# Exploring an antibody interface with an IrrE N-terminal-like protein

The target is an IrrE N-terminal-like domain-containing protein from a Vulcanimicrobiota bacterium.

Target sequence: MNLRRAFEMAREFSVRIEHADLGTWGAHELRSEYDPSGPVIRVNQRVIESLRANEAAQFISMAVGHELYHHLEHRGDVDRVADRKARERAADAFALELLNQCHFERNEVEPRSWLTEKGF

Starting antibody Fv, numbered sequentially along each chain: VH: QVQLVESGGGSVQPGRSLRLSCEASGFDFEEHVMHWVRQPPGKGLEWVSSINSKGTSTAYADSVKGRFTISRDNARNSLYLQMNSLRLEDTAFYYCAKLYGIFVLPGSALAYWGQGTLVTVSS VL: QSVLTQPPSASGTPGQRVTISCSGSSSNIGRFALYWYQQLPGTAPKLLIYRNSGRPSGVPDRFSGSRSGTSASLAISGLRSEDEADYYCAAVYFRSVATVVFGTGTKVTVL

A model of the two together, with the target as the first chain:
């Protein structure tokens, strides 16, 4: 599992990553958001705080990868798909692809260490 | 049917310029990343340049950087390659191509290539 | 730019299995999915394999792709005379826009 790849790619595209409470009523259902005006990816702190360290690390990596796909869409770097549900499935598949990318060296990280490193 | 039709190839002396054009039809050209790929006669494929669907970002192979310029006109469904300061090693078939980015949606794994246009650089 | 290395040639008799390797560095192959292109004599390349192992519609199942670490493989089982072609692996990199690196190419000969 490659927890770092989505963050590496966000840095390559100069996309900021923040954690924030993403609203009172929608916060429980909203995992993350992409704001093209930053550009910035925001991960819902309420969801992070509800998870154990290993679950939180995976959630954050998946959320960043998902919203990064929407950044690529906004830039015109991936082919556009008109169907919104198909675009959301593509964003999830993209995030999973980044999470599962293989390296020659071990990609295992201690979840609490990684969370501290990323400021969560 | 999808078509990519290149034009503008020809024979020129070193140091001269050429402009290649590619006319696209049969797909929503403005929604795709586009590429130029070249192949010297009897040799392998070499990526030359890419441009994103909005035309806001480009990339070039080191061998052509500073000499070649990729551009697009989405209203005309057209892709261009301006080739300046041509060298003997630029002799190749030049293909206009729709290739995949880093991610391909399930069920939409299609790539398209034109027929190629020959550029010959010789004294 | 020989970043992806392939054997220059491979051969087999009809019905045999031919395997073509594609080797790169950890920064190239390890980051992104691989693609394979077939180029028949005198024609433009055609997509054969996407995302390491996927087959586009119309590509026979005797063509298969796989990847392990920095190496990828294209296998042609049940080799036929019409498979005589050049084969290229390709990796896609993503810096400000998608860029492509092609392998050095393998000429497959059917004996």
């Amino acid at each position: 599992m490659n927890l770092r790849r989505a963050f590496e790619m966000a840095r390559e595209f100069s996309v900021r990553i923040e954690h924030a409470d993403l609203g009172t009523w929608g916060a429980h259902e909203l995992r993350s958001e992409y704001d093209p005006s930053g550009p910035v990816i925001r991960v819902n702190q309420r969801v992070i705080e509800s998870l154990r360290a290993n679950e939180a690390a995976q959630f954050i990596s998946m959320a960043v990868g998902h919203e990064l796909y929407h950044h690529l869409e906004h830039r015109g770097d991936v082919d556009r798909v008109a169907d919104r549900k198909a675009r959301e499935r593509a964003a999830d598949a993209f995030a999973l692809e980044l999470l599962n990318q293989c390296h020659f060296e071990r990609n295992e990280v201690e979840p609490r260490s990684w969370l501290t490193e990323k400021g969560f | 049917q999808v078509q990519l039709v290149e034009s503008g190839g020809g024979s020129v002396q070193p140091g001269r310029s050429l402009r290649l054009s590619c006319e696209a039809s049969g797909f929503d050209f403005e929604e795709h990343v586009m590429h130029w790929v070249r192949q010297p006669p009897g040799k392998g494929l070499e990526w030359v340049s890419s441009i994103n669907s909005k035309g806001t970002s480009t990339a070039y192979a080191d061998s052509v950087k500073g000499r070649f310029t990729i551009s697009r006109d989405n209203a005309r469904n057209s892709l261009y390659l301006q080739m300046n300061s041509l060298r003997l090693e630029d002799t190749a078939f030049y293909y206009c191509a729709k290739l995949y980015g880093i991610f391909v949606l399930p069920g939409s794994a299609l790539a398209y290539w034109g027929q190629g246009t020959l550029v010959t650089v010789s004294s | 730019q020989s970043v992806l290395t392939q054997p220059p040639s491979a051969s087999g008799t009809p019905g045999q299995r031919v395997t073509i390797s594609c080797s790169g560095s950890s920064s190239n192959i390890g980051r992104f999915a691989l693609y394979w292109y077939q180029q028949l004599p005198g024609t433009a390349p055609k997509l054969l394999i996407y995302r390491n192992s996927g087959r586009p519609s119309g590509v026979p199942d005797r063509f298969s792709g796989s990847r392990s670490g920095t190496s990828a493989s294209l296998a042609i089982s049940g080799l036929r005379s019409e498979d005589e072609a050049d084969y290229y692996c390709a990796a896609v990199y993503f810096r400000s826009v998608a860029t492509v690196v092609f392998g050095t190419g393998t000429k497959v000969t059917v004996l």

All structures and binding effects described here are computed predictions; none has been measured.

## Mutant 1

The starting design is the first template. Its heavy E31, in CDR-H1, rests against target R80 and shares a backbone hydrogen bond with it. Light S96, in CDR-L3, makes a backbone hydrogen bond to target R75. Can changing E to D at heavy position 31 and S to G at light position 96 be regarded as beneficial?

Prediction: Yes, the pair benefits modelled binding, and this mutant becomes the template.

Heavy D31 keeps the same contacts with a shorter acidic side chain, while light G96 loses its hydrogen bond. Elsewhere, heavy V33, heavy N52 and light F32 gain packing against target V78, G76 and M9, respectively, although light R51 loses a salt bridge to target E97. A closer fit may outweigh the lost bonds, but neither change can be credited alone.

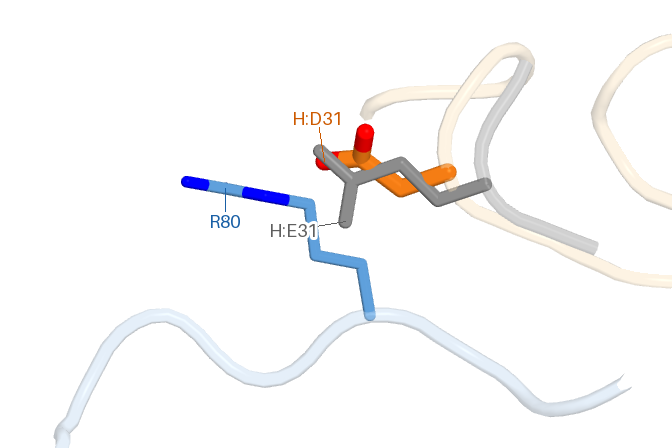
E to D at heavy position 31 beside target R80, with the old side chain gray, the new one orange and the target blue. Dashes in these pictures mark polar contacts in a single prediction; some don't hold up in repeat predictions, and the text doesn't count them.

## Mutant 2

Heavy H32 packs against and hydrogen-bonds to target D79. Heavy S57, in CDR-H2, grazes target R75 and D77, and light G96 grazes those two and target F13. True or false: changing H to Q at heavy position 32, S to H at heavy position 57 and G to Y at light position 96 makes a weaker binder.

Prediction: True, it is expected to be weaker, so the template stays.

Heavy H57 now lies against target R75, and light Y96 makes a backbone hydrogen bond to it. Heavy Q32, however, hardly reaches target D79, a loss that may outweigh both gains.

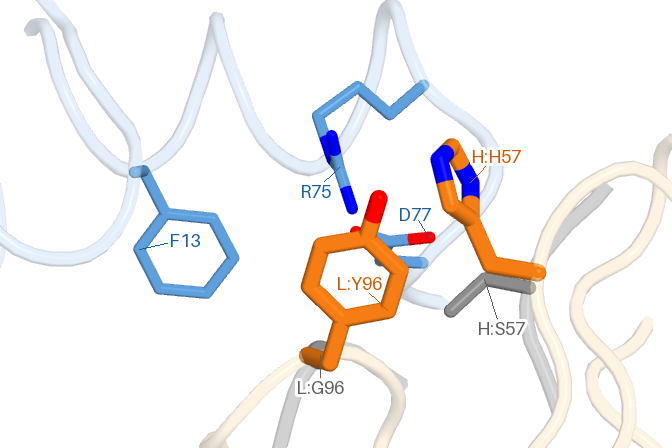
G to Y at light position 96 and S to H at heavy position 57, with target F13, R75 and D77.

## Mutant 3

Heavy K54, in CDR-H2, hydrogen-bonds to the backbone of target H74 and leans on target R75. Heavy F103, in CDR-H3, covers a helical patch formed by target Y69, A90, A93, F94 and E97. After changing K to R at heavy position 54 and F to N at heavy position 103, does the antibody bind more or less avidly?

Prediction: Less avidly, the model suggests. The template is kept.

Heavy R54 preserves the hydrogen bond but not the packing, and heavy N103 only skims target Y69 and A90. A small polar amide is probably a poor substitute for a phenyl ring on this largely nonpolar surface.

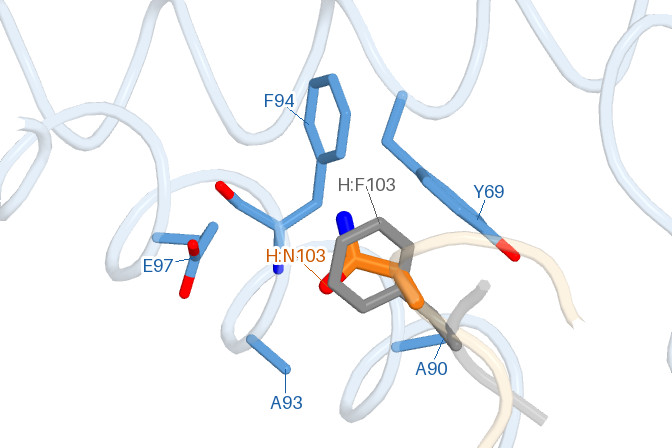
F to N at heavy position 103, with target Y69, A90, A93, F94 and E97.

## Mutant 4

Heavy S57 is in marginal contact with target R75 and D77, as is heavy L99, in CDR-H3, with target D79. What does changing S to L at heavy position 57 and L to E at heavy position 99 do to affinity?

Prediction: It sharply lowers predicted affinity, and both changes are dropped.

The antibody can no longer be placed reliably on the target, so its new contacts are unknown. Repulsion between the new glutamate and target D79 is one possible cause.

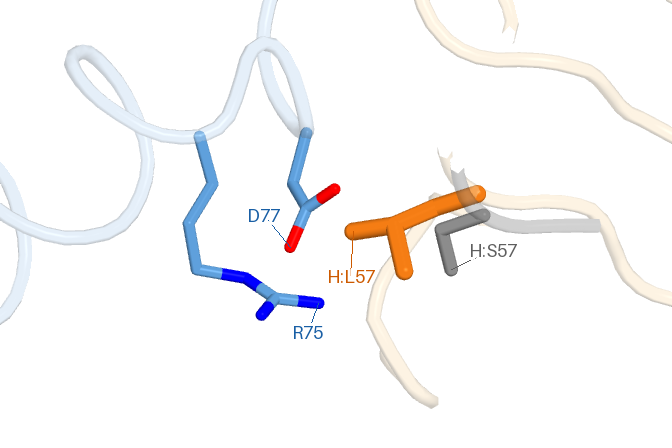
S to L at heavy position 57, overlaid on the template's pose, with target R75 and D77.

## Mutant 5

Heavy N52, in CDR-H2, hydrogen-bonds to target D77 and the backbone of target R75, and touches target G76. Heavy K54 engages target H74 and R75, while heavy L99 brushes target D79. Does a mutant with N to D at heavy position 52, K to L at heavy position 54 and L to Q at heavy position 99 gain or lose affinity?

Prediction: It loses much of its computed affinity. The template stands.

No dependable binding geometry emerges. Aspartate would replace a hydrogen-bond donor with a negative charge beside target D77, a plausible penalty, though the other changes may also contribute.

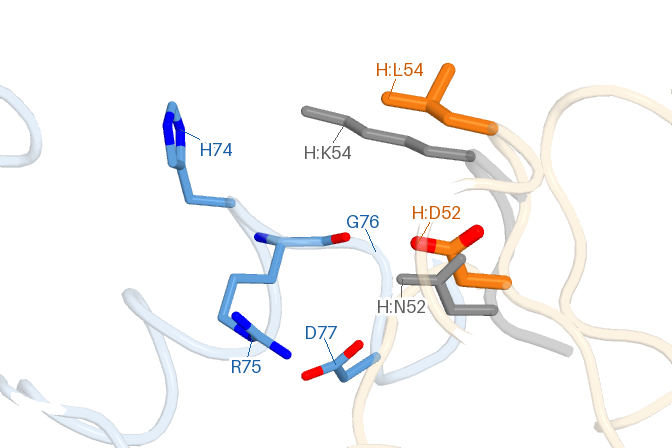
N to D at heavy position 52 and K to L at heavy position 54, overlaid on the template's pose, with target H74 through D77.

## Mutant 6

Heavy F103 sits on the target's helical patch around A90 and F94. Heavy I102 just reaches target V78, and light V97 just reaches target D77. With I to V at heavy position 102, F to R at heavy position 103 and V to A at light position 97, does the antibody hold on as well as before?

Prediction: No, it is predicted to hold on far less well and is set aside.

Heavy V102 meets target A90 and light A97 stays peripheral, but heavy R103 finds no stable partner. Heavy V33 also loses a backbone hydrogen bond to target D79, and light R31 comes near the similarly charged target R5. Trading the ring for a flexible, charged side chain likely accounts for part of the decline.

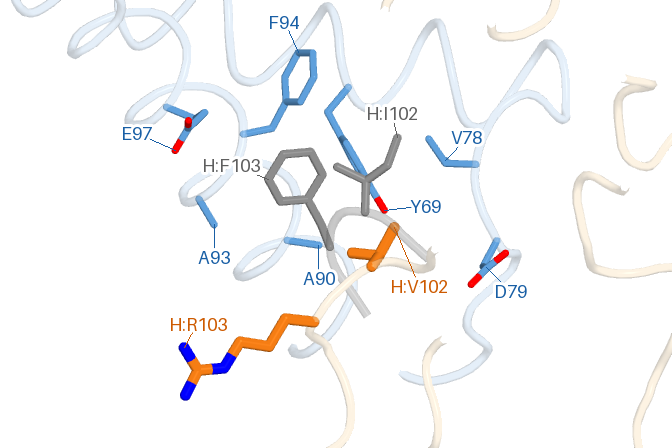
F to R at heavy position 103 and I to V at heavy position 102, with target residues including Y69, V78, A90 and F94.

## Mutant 7

Heavy F103 occupies the same patch, while light A98, in CDR-L3, lightly touches target D77. Can changing F to D at heavy position 103 and A to V at light position 98 be regarded as beneficial?

Prediction: No, it is strongly detrimental to modelled binding. The template remains.

Heavy D103 only grazes target V81 and A90, and light V98 adds no new contact. Heavy I102 gains packing on target Y69 and light R51 regains its salt bridge to target E97, but these do not compensate. A short carboxylate, costly to remove from water, probably cannot replace the ring's nonpolar contact.

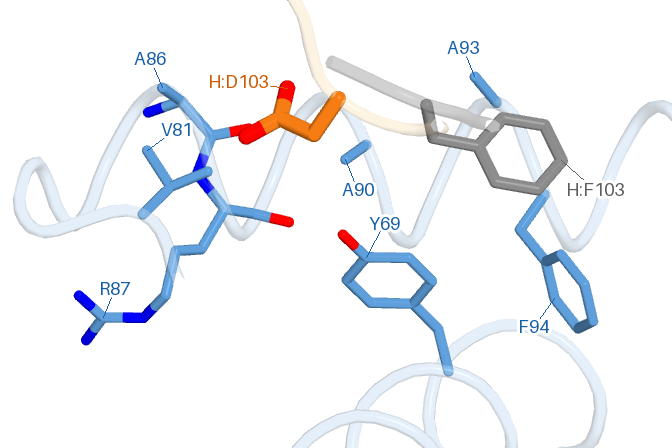
F to D at heavy position 103, with target residues including Y69, V81, A90 and F94.

## Mutant 8

Light R31, in CDR-L1, makes a backbone hydrogen bond to target Q101. Light R95, in CDR-L3, has no consistent target contact. True or false: changing R to F at light position 31 and R to N at light position 95 makes a weaker binder.

Prediction: False, it is computed to be stronger and becomes the template.

Light F31 keeps the backbone bond, and light N95 still lacks a steady partner. Light I29 gains packing against target F104, while heavy F103 loses it against target Y69 and A93. These contacts do not clearly explain the gain. Removing two positive charges may ease the approach to a surface bearing target R5.

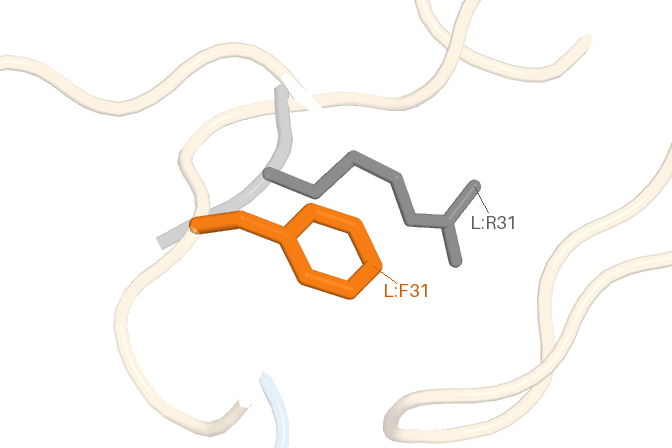
R to F at light position 31, with no target residue near enough to be drawn.

## Mutant 9

Heavy S53, in CDR-H2, hydrogen-bonds to the backbone of target G76, whereas heavy A111, in CDR-H3, makes no lasting target contact. Light F94, in CDR-L3, nestles among target M9, F13, L72, V78 and F94. After changing S to R at heavy position 53, A to D at heavy position 111 and F to L at light position 94, does the antibody bind more or less avidly?

Prediction: Much less avidly, according to the model. None of the changes is kept.

The complex is too uncertain to read contacts from. Leucine may underfill the hydrophobic site, or the new aspartate may disturb CDR-H3, but this mutant cannot separate the three changes.

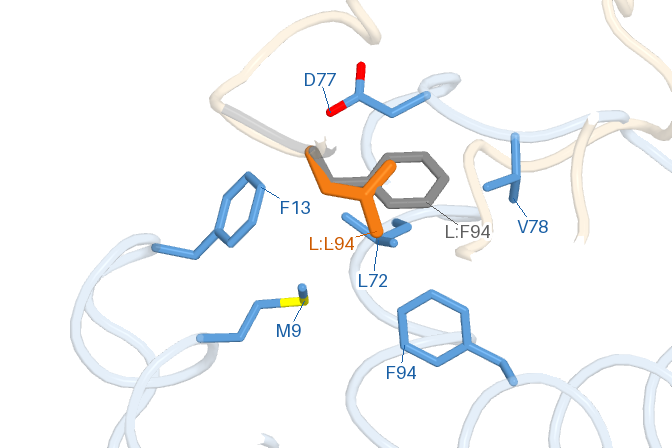
F to L at light position 94, overlaid on the template's pose, with target residues including M9, F13, L72, V78 and F94.

## Mutant 10

In the current template, heavy I102 rests on target V78 and F94, and heavy F103 on target R89 and A90. What does changing I to R at heavy position 102 and F to Y at heavy position 103 do to affinity?

Prediction: It greatly lowers expected affinity, so the template is retained.

No trustworthy arrangement of the partners is found. Arginine would bring charge into a nonpolar contact, and tyrosine adds a hydroxyl that needs room and a partner. Either could be responsible.

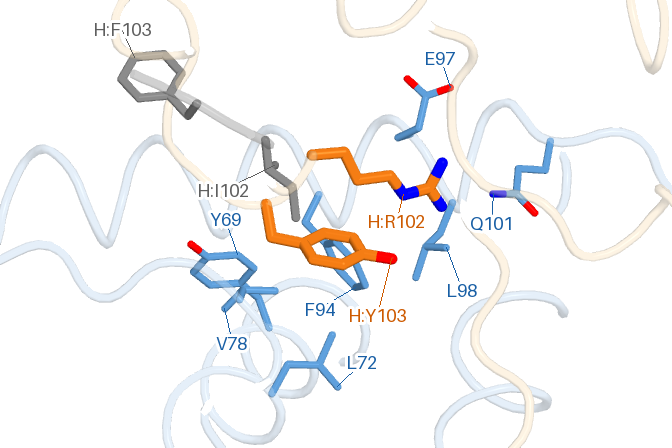
F to Y at heavy position 103 and I to R at heavy position 102, overlaid on the template's pose, with target residues including Y69, V78 and F94.

## Mutant 11

Heavy K54 contacts target H74 and R75, heavy F103 contacts target R89 and A90, and light G96 skims target F13, R75 and D77. Does a mutant with K to G at heavy position 54, F to L at heavy position 103 and G to L at light position 96 gain or lose affinity?

Prediction: It loses a great deal of predicted affinity and is discarded.

The antibody shifts on the target. Heavy G54 and L103 have no stable contacts, and light L96 only brushes target D77. Heavy N52 and S53 each lose a hydrogen bond, to target D77 and G76, respectively. The changes seem to loosen the hold of CDR-H2 on this target loop.

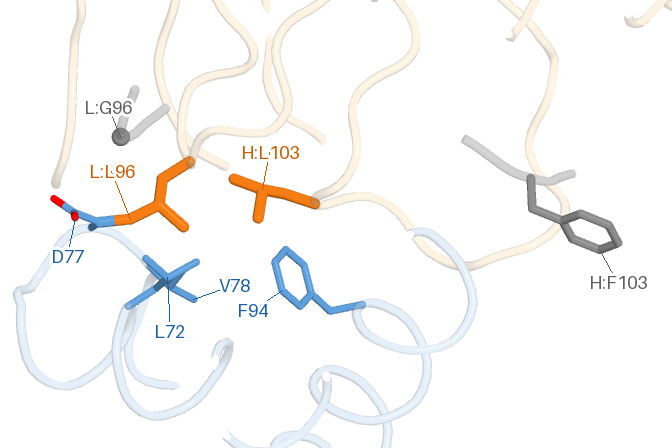
F to L at heavy position 103 and G to L at light position 96, with the template overlaid on the new pose beside target L72, D77, V78 and F94.

## Mutant 12

Heavy D31 pairs backbones with target R80, heavy N52 grips target R75 through D77, and heavy L105, in CDR-H3, touches target A86. With D to W at heavy position 31, N to D at heavy position 52 and L to F at heavy position 105, does the antibody hold on as well as before?

Prediction: No, its modelled hold is far weaker. The template is unchanged.

Its placement is unreliable, as in mutant 5, which also carries heavy D52. That fits repulsion from target D77, although two bulkier side chains could also crowd the interface.

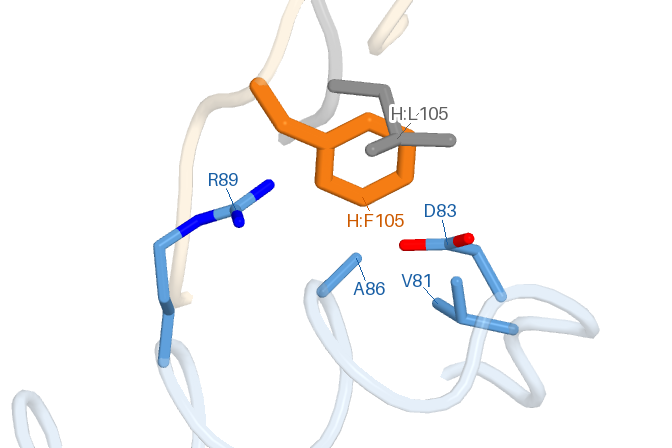
L to F at heavy position 105, overlaid on the template's pose, with target V81, D83, A86 and R89.

## Mutant 13

Light F31 makes a backbone hydrogen bond to target Q101, and light G96 sits at the fringe of target F13, R75 and D77. Can restoring two starting residues, F to R at light position 31 and G to S at light position 96, be regarded as beneficial?

Prediction: No, it is detrimental to computed binding, and the template keeps light F31 and G96.

Light S96 recovers its backbone bond to target R75. Light R31 hardly contacts target Q101, though light F32 now leans on it. The result agrees with mutants 1 and 8 without showing which position matters more.

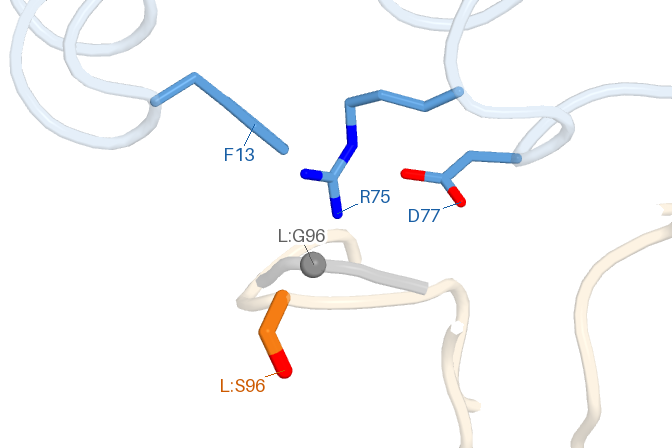
G to S at light position 96, with target F13, R75 and D77.

## Mutant 14

Heavy N52 hydrogen-bonds to target R75 and D77. Light F32, in CDR-L1, lies against target F94, E97 and L98 and makes a backbone hydrogen bond to target Q101. True or false: changing N to L at heavy position 52 and F to P at light position 32 makes a weaker binder.

Prediction: True, it is predicted to be much weaker and is not carried forward.

The model settles on no convincing complex. Leucine cannot form asparagine's side-chain hydrogen bonds, while proline removes an aromatic ring and a backbone NH, so both chains may lose a foothold.

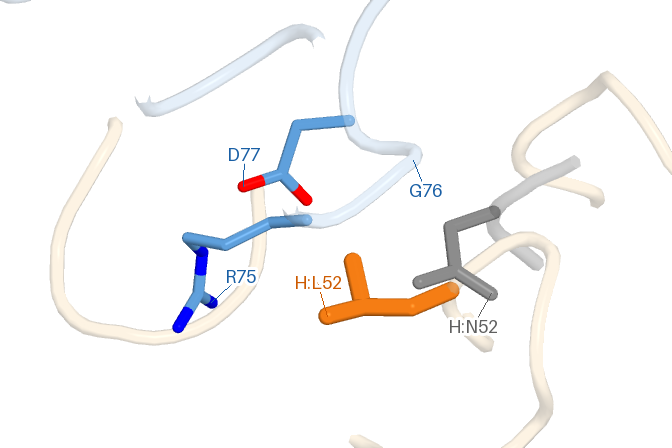
N to L at heavy position 52, with target R75, G76 and D77.

## Mutant 15

Heavy H32 packs against and hydrogen-bonds to target D79, heavy S53 bonds to target G76, and heavy L105 touches target A86. After changing H to F at heavy position 32, S to R at heavy position 53 and L to T at heavy position 105, does the antibody bind more or less avidly?

Prediction: More avidly, the model suggests, and this mutant becomes the template.

Heavy F32 keeps the packing without the hydrogen bond, and heavy T105 only grazes target V81 and A86. Heavy R53 retains the backbone pairing with target G76, adds hydrogen bonds to the backbones of target E73 and V78, and lies along target D79 and R80. Arginine's reach and multiple donors may outweigh its closeness to the positive target R80, although its effect is not isolated. The same change appears in mutant 9, which suggests that the loss there depends on the accompanying changes.

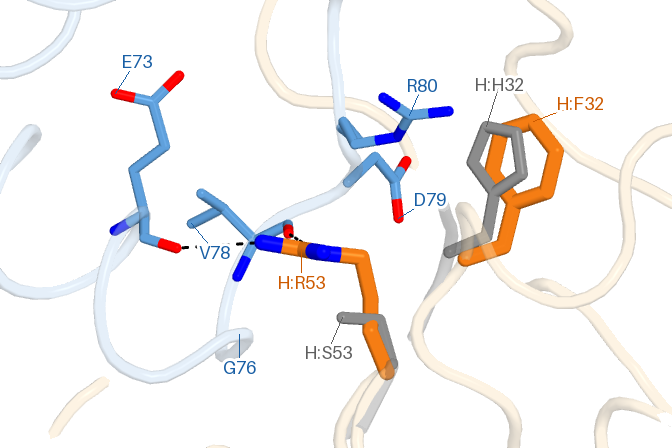
S to R at heavy position 53 and H to F at heavy position 32, with target E73, G76, V78, D79 and R80.

## Which design is best overall?

Mutant 15 is, with predicted binding far better than the start's and moderate confidence in its modelled interface. It carries forward heavy D31, F32, R53 and T105, and light F31, N95 and G96.

Final sequence: VH: QVQLVESGGGSVQPGRSLRLSCEASGFDFEDFVMHWVRQPPGKGLEWVSSINRKGTSTAYADSVKGRFTISRDNARNSLYLQMNSLRLEDTAFYYCAKLYGIFVTPGSALAYWGQGTLVTVSS VL: QSVLTQPPSASGTPGQRVTISCSGSSSNIGFFALYWYQQLPGTAPKLLIYRNSGRPSGVPDRFSGSRSGTSASLAISGLRSEDEADYYCAAVYFNGVATVVFGTGTKVTVL

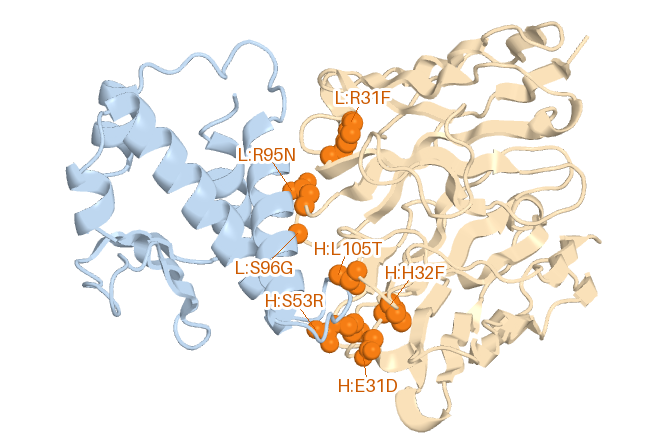
The whole final complex, with the target pale blue, the antibody pale orange and side chains that differ from the start as orange spheres.

## What does this target want from a binder?

Every mutant combines changes, so preferences at single positions are inferences. Along target E73 to R80, the predictions favor hydrogen-bond donors that reach the backbone: a neutral amide at heavy 52 and long basic side chains at heavy 53 and 54. Salt bridges from heavy K98 to target D79 and from heavy D31 to target R80 complete this polar grip.

On the nonpolar surfaces, they favor a hydrophobic residue at heavy 102, against target V78, and phenylalanines at heavy 103, light 32 and light 94, which together cover target L72, A90 and F94. At the edge, light R51 and R67 pair with target E97. Uncharged residues at light 31 and 95 and glycine at light 96 accompany better predicted binding.

The predictions disfavor mutants that put acids at heavy 52 or 99, near target D77 and D79, or that replace any of those three phenylalanines. Every mutant altering heavy F103 fares worse, even those that substitute leucine or tyrosine.